# Tuning a nanobody against an Rha family regulator

The target is an Rha family transcriptional regulator from Comamonadaceae.

Target sequence, possibly a single domain of the protein: MRFTDWLDAEPGRNKAVAEHFGLTPSAITHWRRAVPRSRMHELHALTQGAVDFAGMLPRSRGPAAPADPDPGVD

Starting nanobody: QLQLVESGGGLVQAGGSLRLSCTASGFTRGMGWFRQGPGKEREFVASIIWKEPLTYYADSVKGRFTISRDNAKNTLYLQMNSLKSEDTAVYYCATRTERRGSAGNPEAYDYWGKGTRVTVSS

Here is the predicted structure of the unmutated complex.
Amino acid sequence: MRFTDWLDAEPGRNKAVAEHFGLTPSAITHWRRAVPRSRMHELHALTQGAVDFAGMLPRSRGPAAPADPDPGVD
Amino acid sequence: QLQLVESGGGLVQAGGSLRLSCTASGFTRGMGWFRQGPGKEREFVASIIWKEPLTYYADSVKGRFTISRDNAKNTLYLQMNSLKSEDTAVYYCATRTERRGSAGNPEAYDYWGKGTRVTVSS
């Protein structure tokens, strides 16, 4: 499932995740859009696999953003 | 000031079980168990967040160990099942009173118990 849906499934999850990582609840609220790459494995384990890695990525809906990476950095 | 007292360590045969306890004398933000085996660095075992029972386990103990707490007694437990010789260590209870770093990182913890020894014989 997506991280934002997992957070909303039970009251107090945002605060509990914030406490686990030593961050503010506001920082965890920002993760609703995208979980930082360095935190993904730990969050996957913390949610007991309920939030898969796909559920931690930004939702794909940027219509105007160029999709082509530069040839030298892909 | 803040004191943590572990108990429940001892000698047990492989495949056996033990239950560790840790009583805190004051406020805790989150609690965890760490262990240090002979000649090894201290390693994370399990953590639990106060109020919201979000638990987190090291891979090596997942499915065998269960962390829990009794809020009325301000006591942390570690139920250890299917013990193996590699679980032999001094087990430390730890707590944090401020936010700094992940619950799996020993540097995030301000207060530590003296430890309780667990020996798993083959």

Every structure and binding outcome here is a prediction drawn from a modelled interface, and none is measured.

## The CDR2 and CDR3 loops

The first mutant changes T to L at position 55 in the nanobody's CDR2 (numbering runs sequentially along each chain), and it ranks better than the start. Both side chains only graze the target's L46 and Q48, while the binder's R29 now sits near the like-charged target K15. These contacts do not explain the gain, but L55 is carried forward.

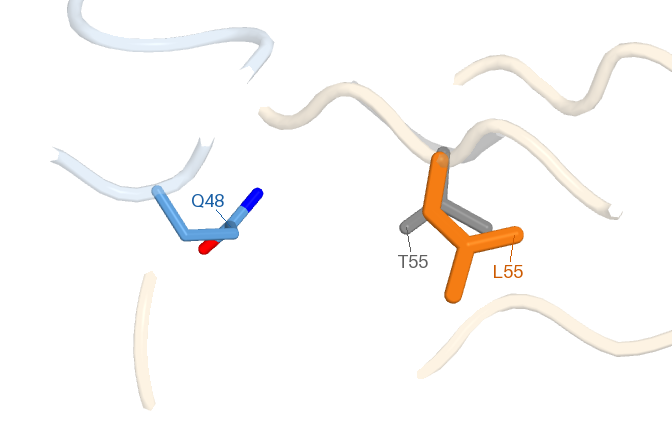
T to L at position 55 beside target Q48, with the old side chain gray, the new one orange and target residues blue. Throughout, dashed lines are the polar contacts of just the one model drawn; the text counts only contacts that most of the models share.

Changing R to N at position 99, in CDR3, comes out far behind the best design so far in the prediction. The arginine rests against G22 in a target loop, whereas the asparagine mutant has no reliable modelled placement. A short side chain may be unable to reach along that loop.

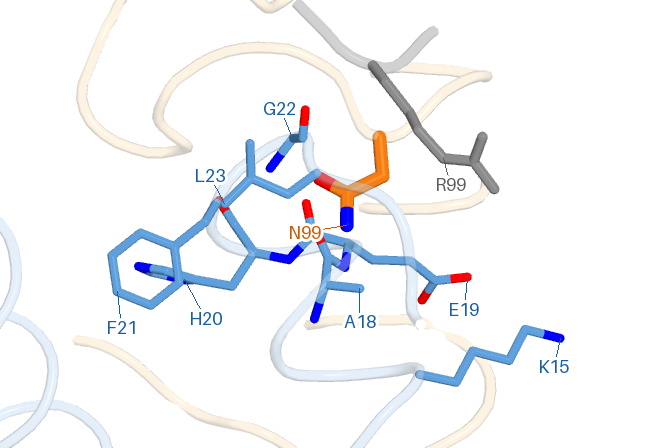
R to N at position 99, overlaid on the earlier pose near target E19, G22 and L23.

With Y to A at position 56, the modelled interaction gets much weaker. This tyrosine, at the end of CDR2, lies against the target's helical residues H20, E42, A45 and L46. The mutant's position is uncertain, probably because a methyl group cannot cover the surface that the ring does.

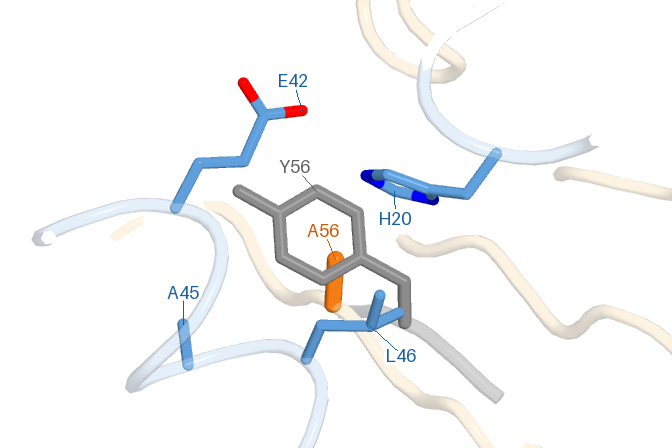
Y to A at position 56, with target H20, E42, A45 and L46.

Pairing Y to L at position 56 with R to T at position 99 ranks far worse. The ring on the target's helices and the long side chain on its G22 are both replaced, and no convincing complex emerges. Either substitution could be responsible.

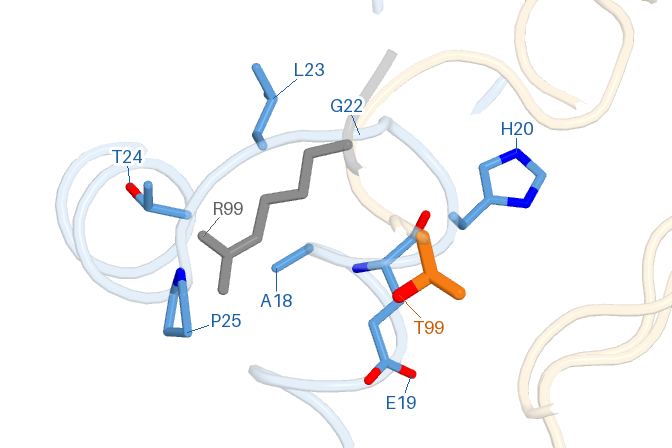
R to T at position 99, superimposed on the earlier pose beside target G22, L23 and T24.

## CDR3 and its hydrogen bonds

For R to H at position 96 together with S to N at position 102, the predicted effect is strongly negative. In the best design so far, R96 hydrogen-bonds to the backbone of target E19, and S102 to target E42. The new side chains may lack the geometry for those bonds, though the mutant's pose is too uncertain to tell.

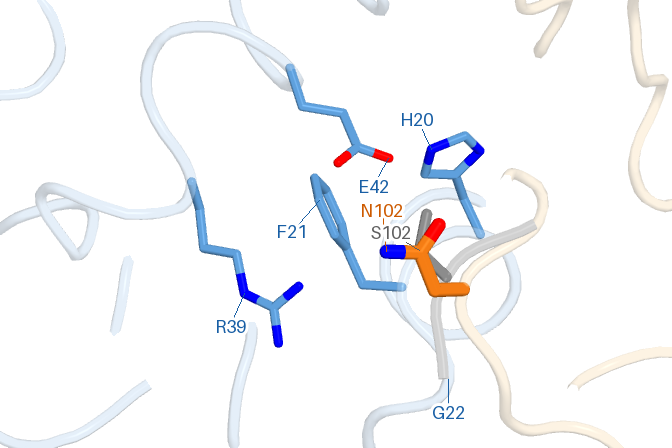
S to N at position 102, overlaid on the earlier pose near target F21, R39 and E42.

Substituting S to A at position 102 leaves the ranking about the same. Alanine gives up the hydrogen bond to target E42 and leans on target F21, while the backbone bond between binder G101 and target G22 also disappears. The new nonpolar contact may offset those losses. S102 stays.

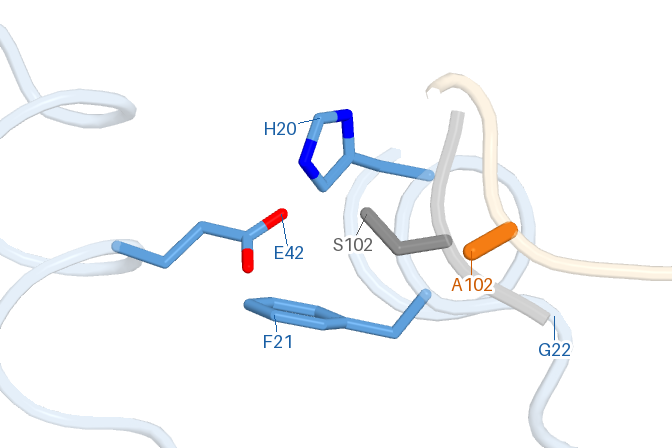
S to A at position 102, with target H20, F21, G22 and E42.

R to L at position 100 is predicted to diminish binding sharply. The arginine only brushes target G22, yet the leucine mutant cannot be placed with confidence. So light a contact does not account for the size of the drop.

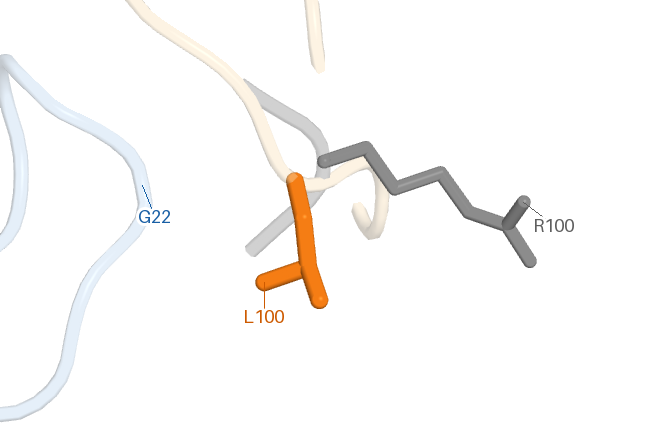
R to L at position 100, next to target G22.

## Across the target's helices and the G22 loop

A mutant carrying L to W at position 54 and S to I at position 102 ranks far worse. The binder's L54 nestles among target W6, A16, V17 and L46, and its S102 bonds to target E42. Both replacements are bulkier, so crowding at either site could explain why no dependable pose results.

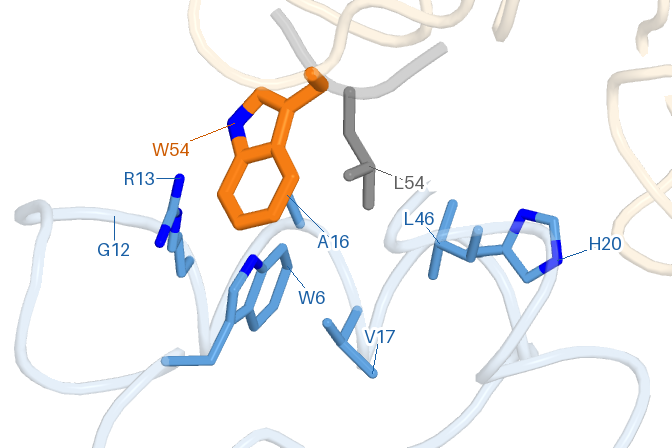
L to W at position 54, among target W6, A16, V17 and L46.

The modelled interaction becomes much weaker with G to N at position 101. Glycine makes a backbone-to-backbone hydrogen bond with target G22, whereas asparagine merely skims H20, F21 and G22. The binder's R29 and E52 also lose their packing against target E19 and A16, respectively. A side chain here may hold CDR3 away from the target.

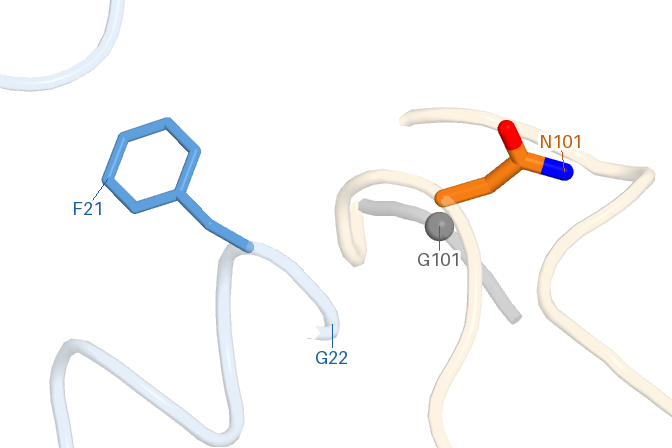
G to N at position 101, beside target F21 and G22.

## Around the target's E19 and H20

G to V at position 30, in CDR1, comes out ahead in the prediction. Glycine has no consistent contact with the target, while valine settles against its E19. Even a charged glutamate has a nonpolar stem, which may give valine a useful surface. V30 joins L55 in the best design so far.

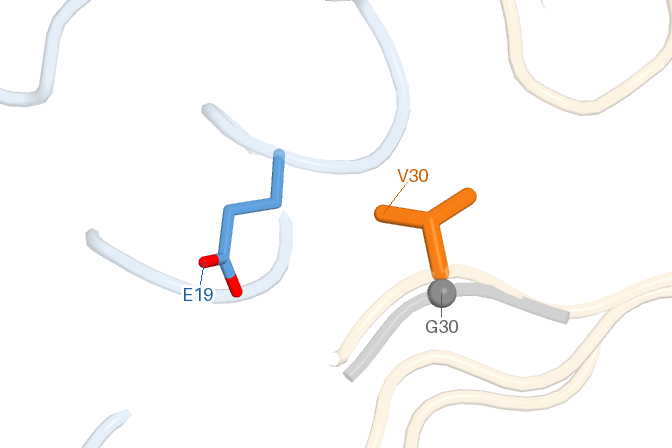
G to V at position 30, with target E19.

Combining R to S at position 100 with S to D at position 102 has a strongly negative predicted effect. The original residues touch target G22 lightly and hydrogen-bond to target E42, respectively, and the mutant has no trustworthy pose. Aspartate could repel E42, but losing R100 may matter too.

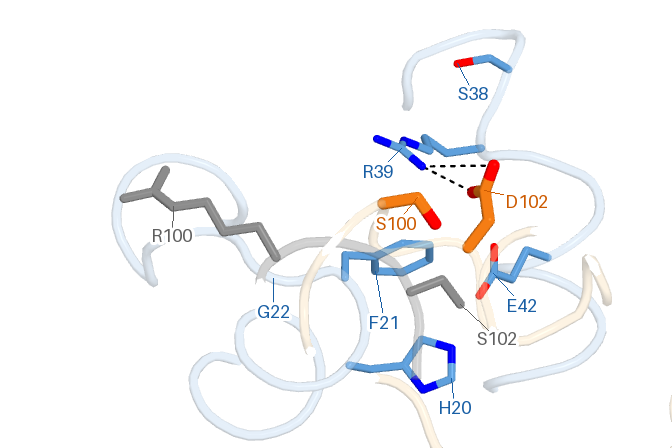
R to S at position 100 and S to D at position 102, near target G22, R39 and E42.

Changing A to P at position 103 in CDR3 ranks far worse. Alanine sits against target H20, and their backbones share a hydrogen bond. Proline has no amide hydrogen and restricts the shape of the loop, either of which could explain why its complex is poorly defined.

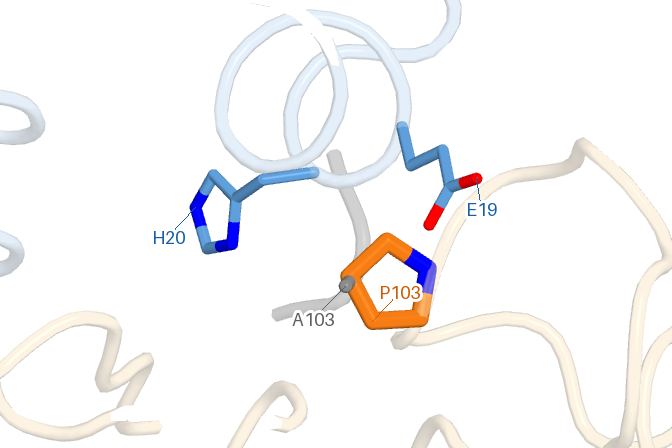
A to P at position 103, beside target E19 and H20.

Together, I to V at position 49 and E to R at position 98 are predicted to boost binding. In CDR2, valine keeps isoleucine's contacts with target A16 and H20 but drops E19. Neither residue at 98 touches the target steadily, though the neighbouring R99 gains contact with target T24. The credit cannot be divided, and both substitutions are carried forward.

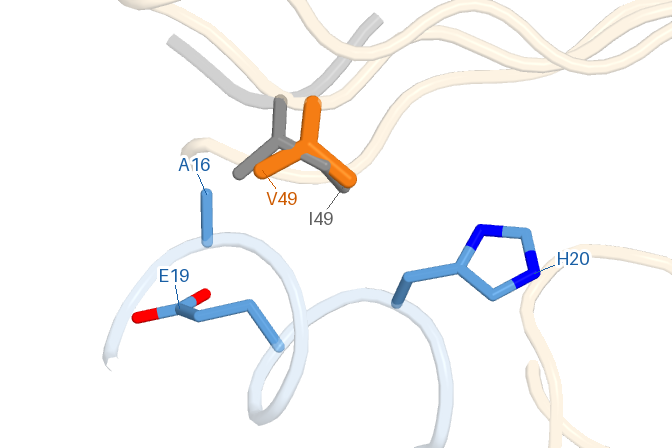
I to V at position 49, with target A16, E19 and H20.

R to K at position 29 plus G to Q at position 101 comes out far behind in the prediction. Lysine preserves the salt bridge to target E19, but glutamine loses the backbone bond to target G22, and binder R99 stops packing along G22, L23 and T24. New contacts from binder R96 to the target's H20 backbone and from S102 to target F21 evidently fall short. Given the asparagine result, position 101 is the likelier cause, though this pair does not isolate it.

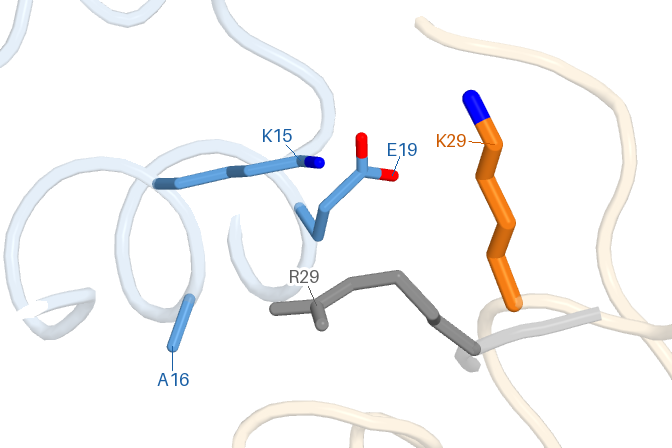
R to K at position 29, near target K15, A16 and E19.

## CDR2 and the patch around target W6

With L to K at position 54, the modelled interaction gets far weaker. Leucine's partners on the target, W6, A16, V17 and L46, are all nonpolar, and the lysine mutant finds no reliable placement. Burying a charge among them is probably costly.

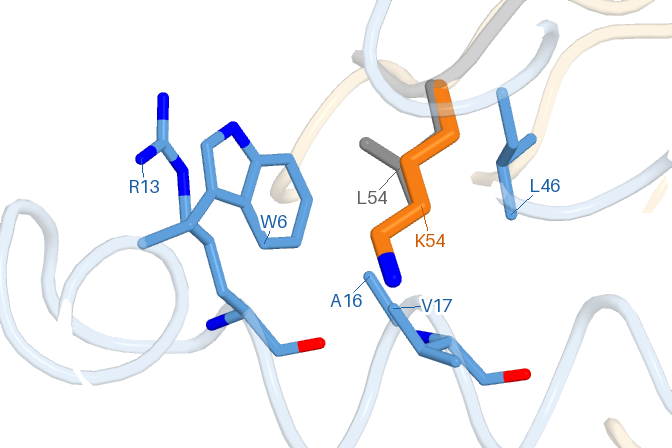
L to K at position 54, overlaid on the earlier pose among target W6, R13, A16, V17 and L46.

L to F at position 54 ranks far worse. Phenylalanine still contacts target W6, A16 and L46, but it trades V17 for R13. Being hydrophobic appears insufficient here, as a flat ring may not fit where the branched leucine does.

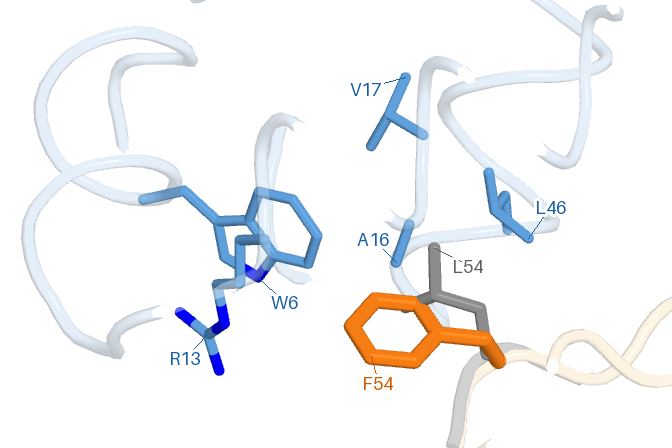
L to F at position 54, with target W6, R13, A16, V17 and L46.

Making L to Y at position 54 alongside Y to H at position 56 is predicted to diminish binding greatly. The new tyrosine reaches target R13 but loses V17 and L46, while histidine keeps target H20 and E42 and loses A45. Both give up nonpolar contacts, so both may contribute.

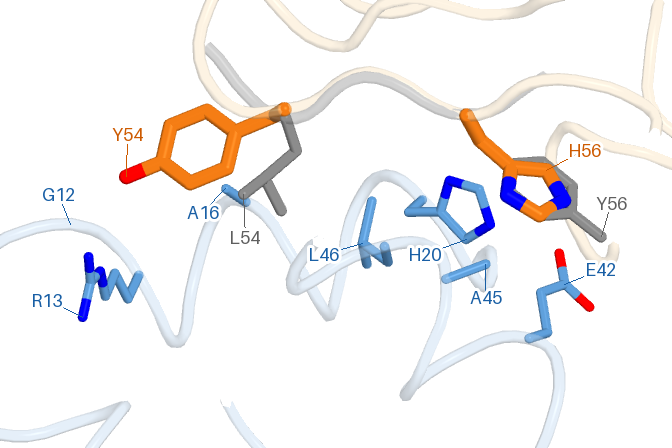
L to Y at position 54 and Y to H at position 56, near target R13, A16, H20, E42, A45 and L46.

## CDR3 beside the target's H20 and F21

S to Y at position 102 comes out far behind in the prediction. The ring lies against target F21 and E42 in place of serine's hydrogen bond, and binder R99 gains a salt bridge to target E19. Since alanine gives up the same hydrogen bond at no clear cost, bulk is the more plausible problem.

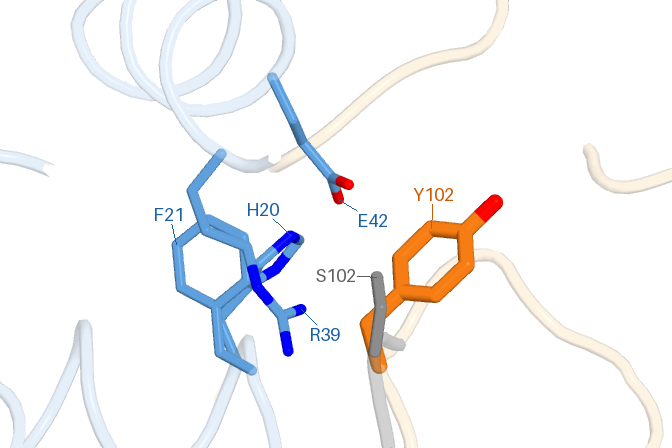
S to Y at position 102, with target H20, F21, R39 and E42.

For A to G at position 103, the predicted effect is negative. The backbone bond to target H20 survives, but the packing against it is gone. Elsewhere, binder R96 bonds to the H20 backbone, R99 exchanges target T24 for a salt bridge with E19, and R29 is no longer close to target K15. The missing methyl group, or a more flexible loop, may outweigh those gains.

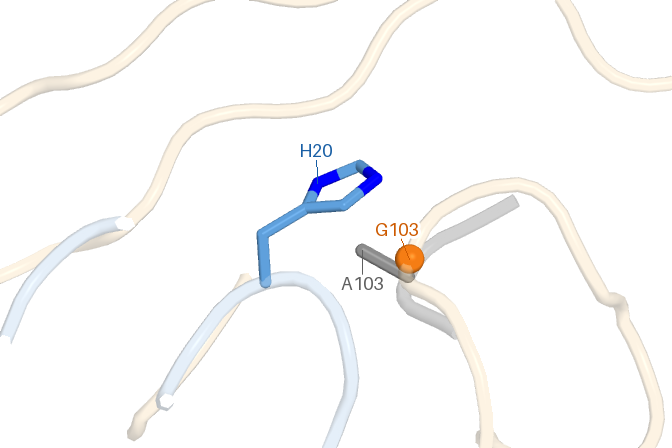
A to G at position 103, beside target H20.

## What this target wants from a binder

The best design overall carries T to L at position 55, G to V at position 30, I to V at position 49 and E to R at position 98. It ranks far better than the start, and its interface is predicted with moderate confidence.

Final nanobody: QLQLVESGGGLVQAGGSLRLSCTASGFTRVMGWFRQGPGKEREFVASIVWKEPLLYYADSVKGRFTISRDNAKNTLYLQMNSLKSEDTAVYYCATRTRRRGSAGNPEAYDYWGKGTRVTVSS

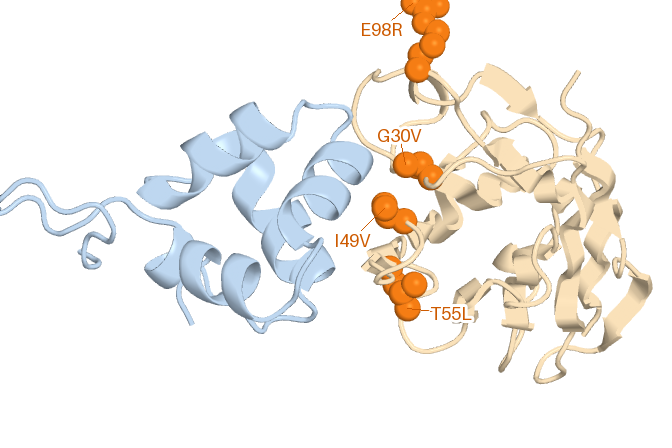
The whole final complex, with the target pale blue, the binder pale orange and the side chains that differ from the start as orange spheres.

On the target's helices, the predictions favor closely fitting, largely nonpolar side chains. Binder position 54 prefers leucine against target W6, A16, V17 and L46, and position 56 prefers tyrosine across target H20, E42 and A45. Valine at 30 adds packing on target E19, next to the salt bridge from binder R29. Leucine at 55, which in the final model reaches target Q48 through a backbone hydrogen bond, is also favored, as is the pair of V49 and R98.

Along the target's stretch from E19 to T24, the predictions favor a CDR3 that comes close enough for backbone hydrogen bonds. That means glycine at 101, a small serine or alanine at 102 and alanine at 103, with arginine kept at 99 and 100 and perhaps at 96. They argue against a charge or an aromatic ring at 54, smaller residues at 56 or 99, added bulk at 101 or 102, and proline or glycine at 103.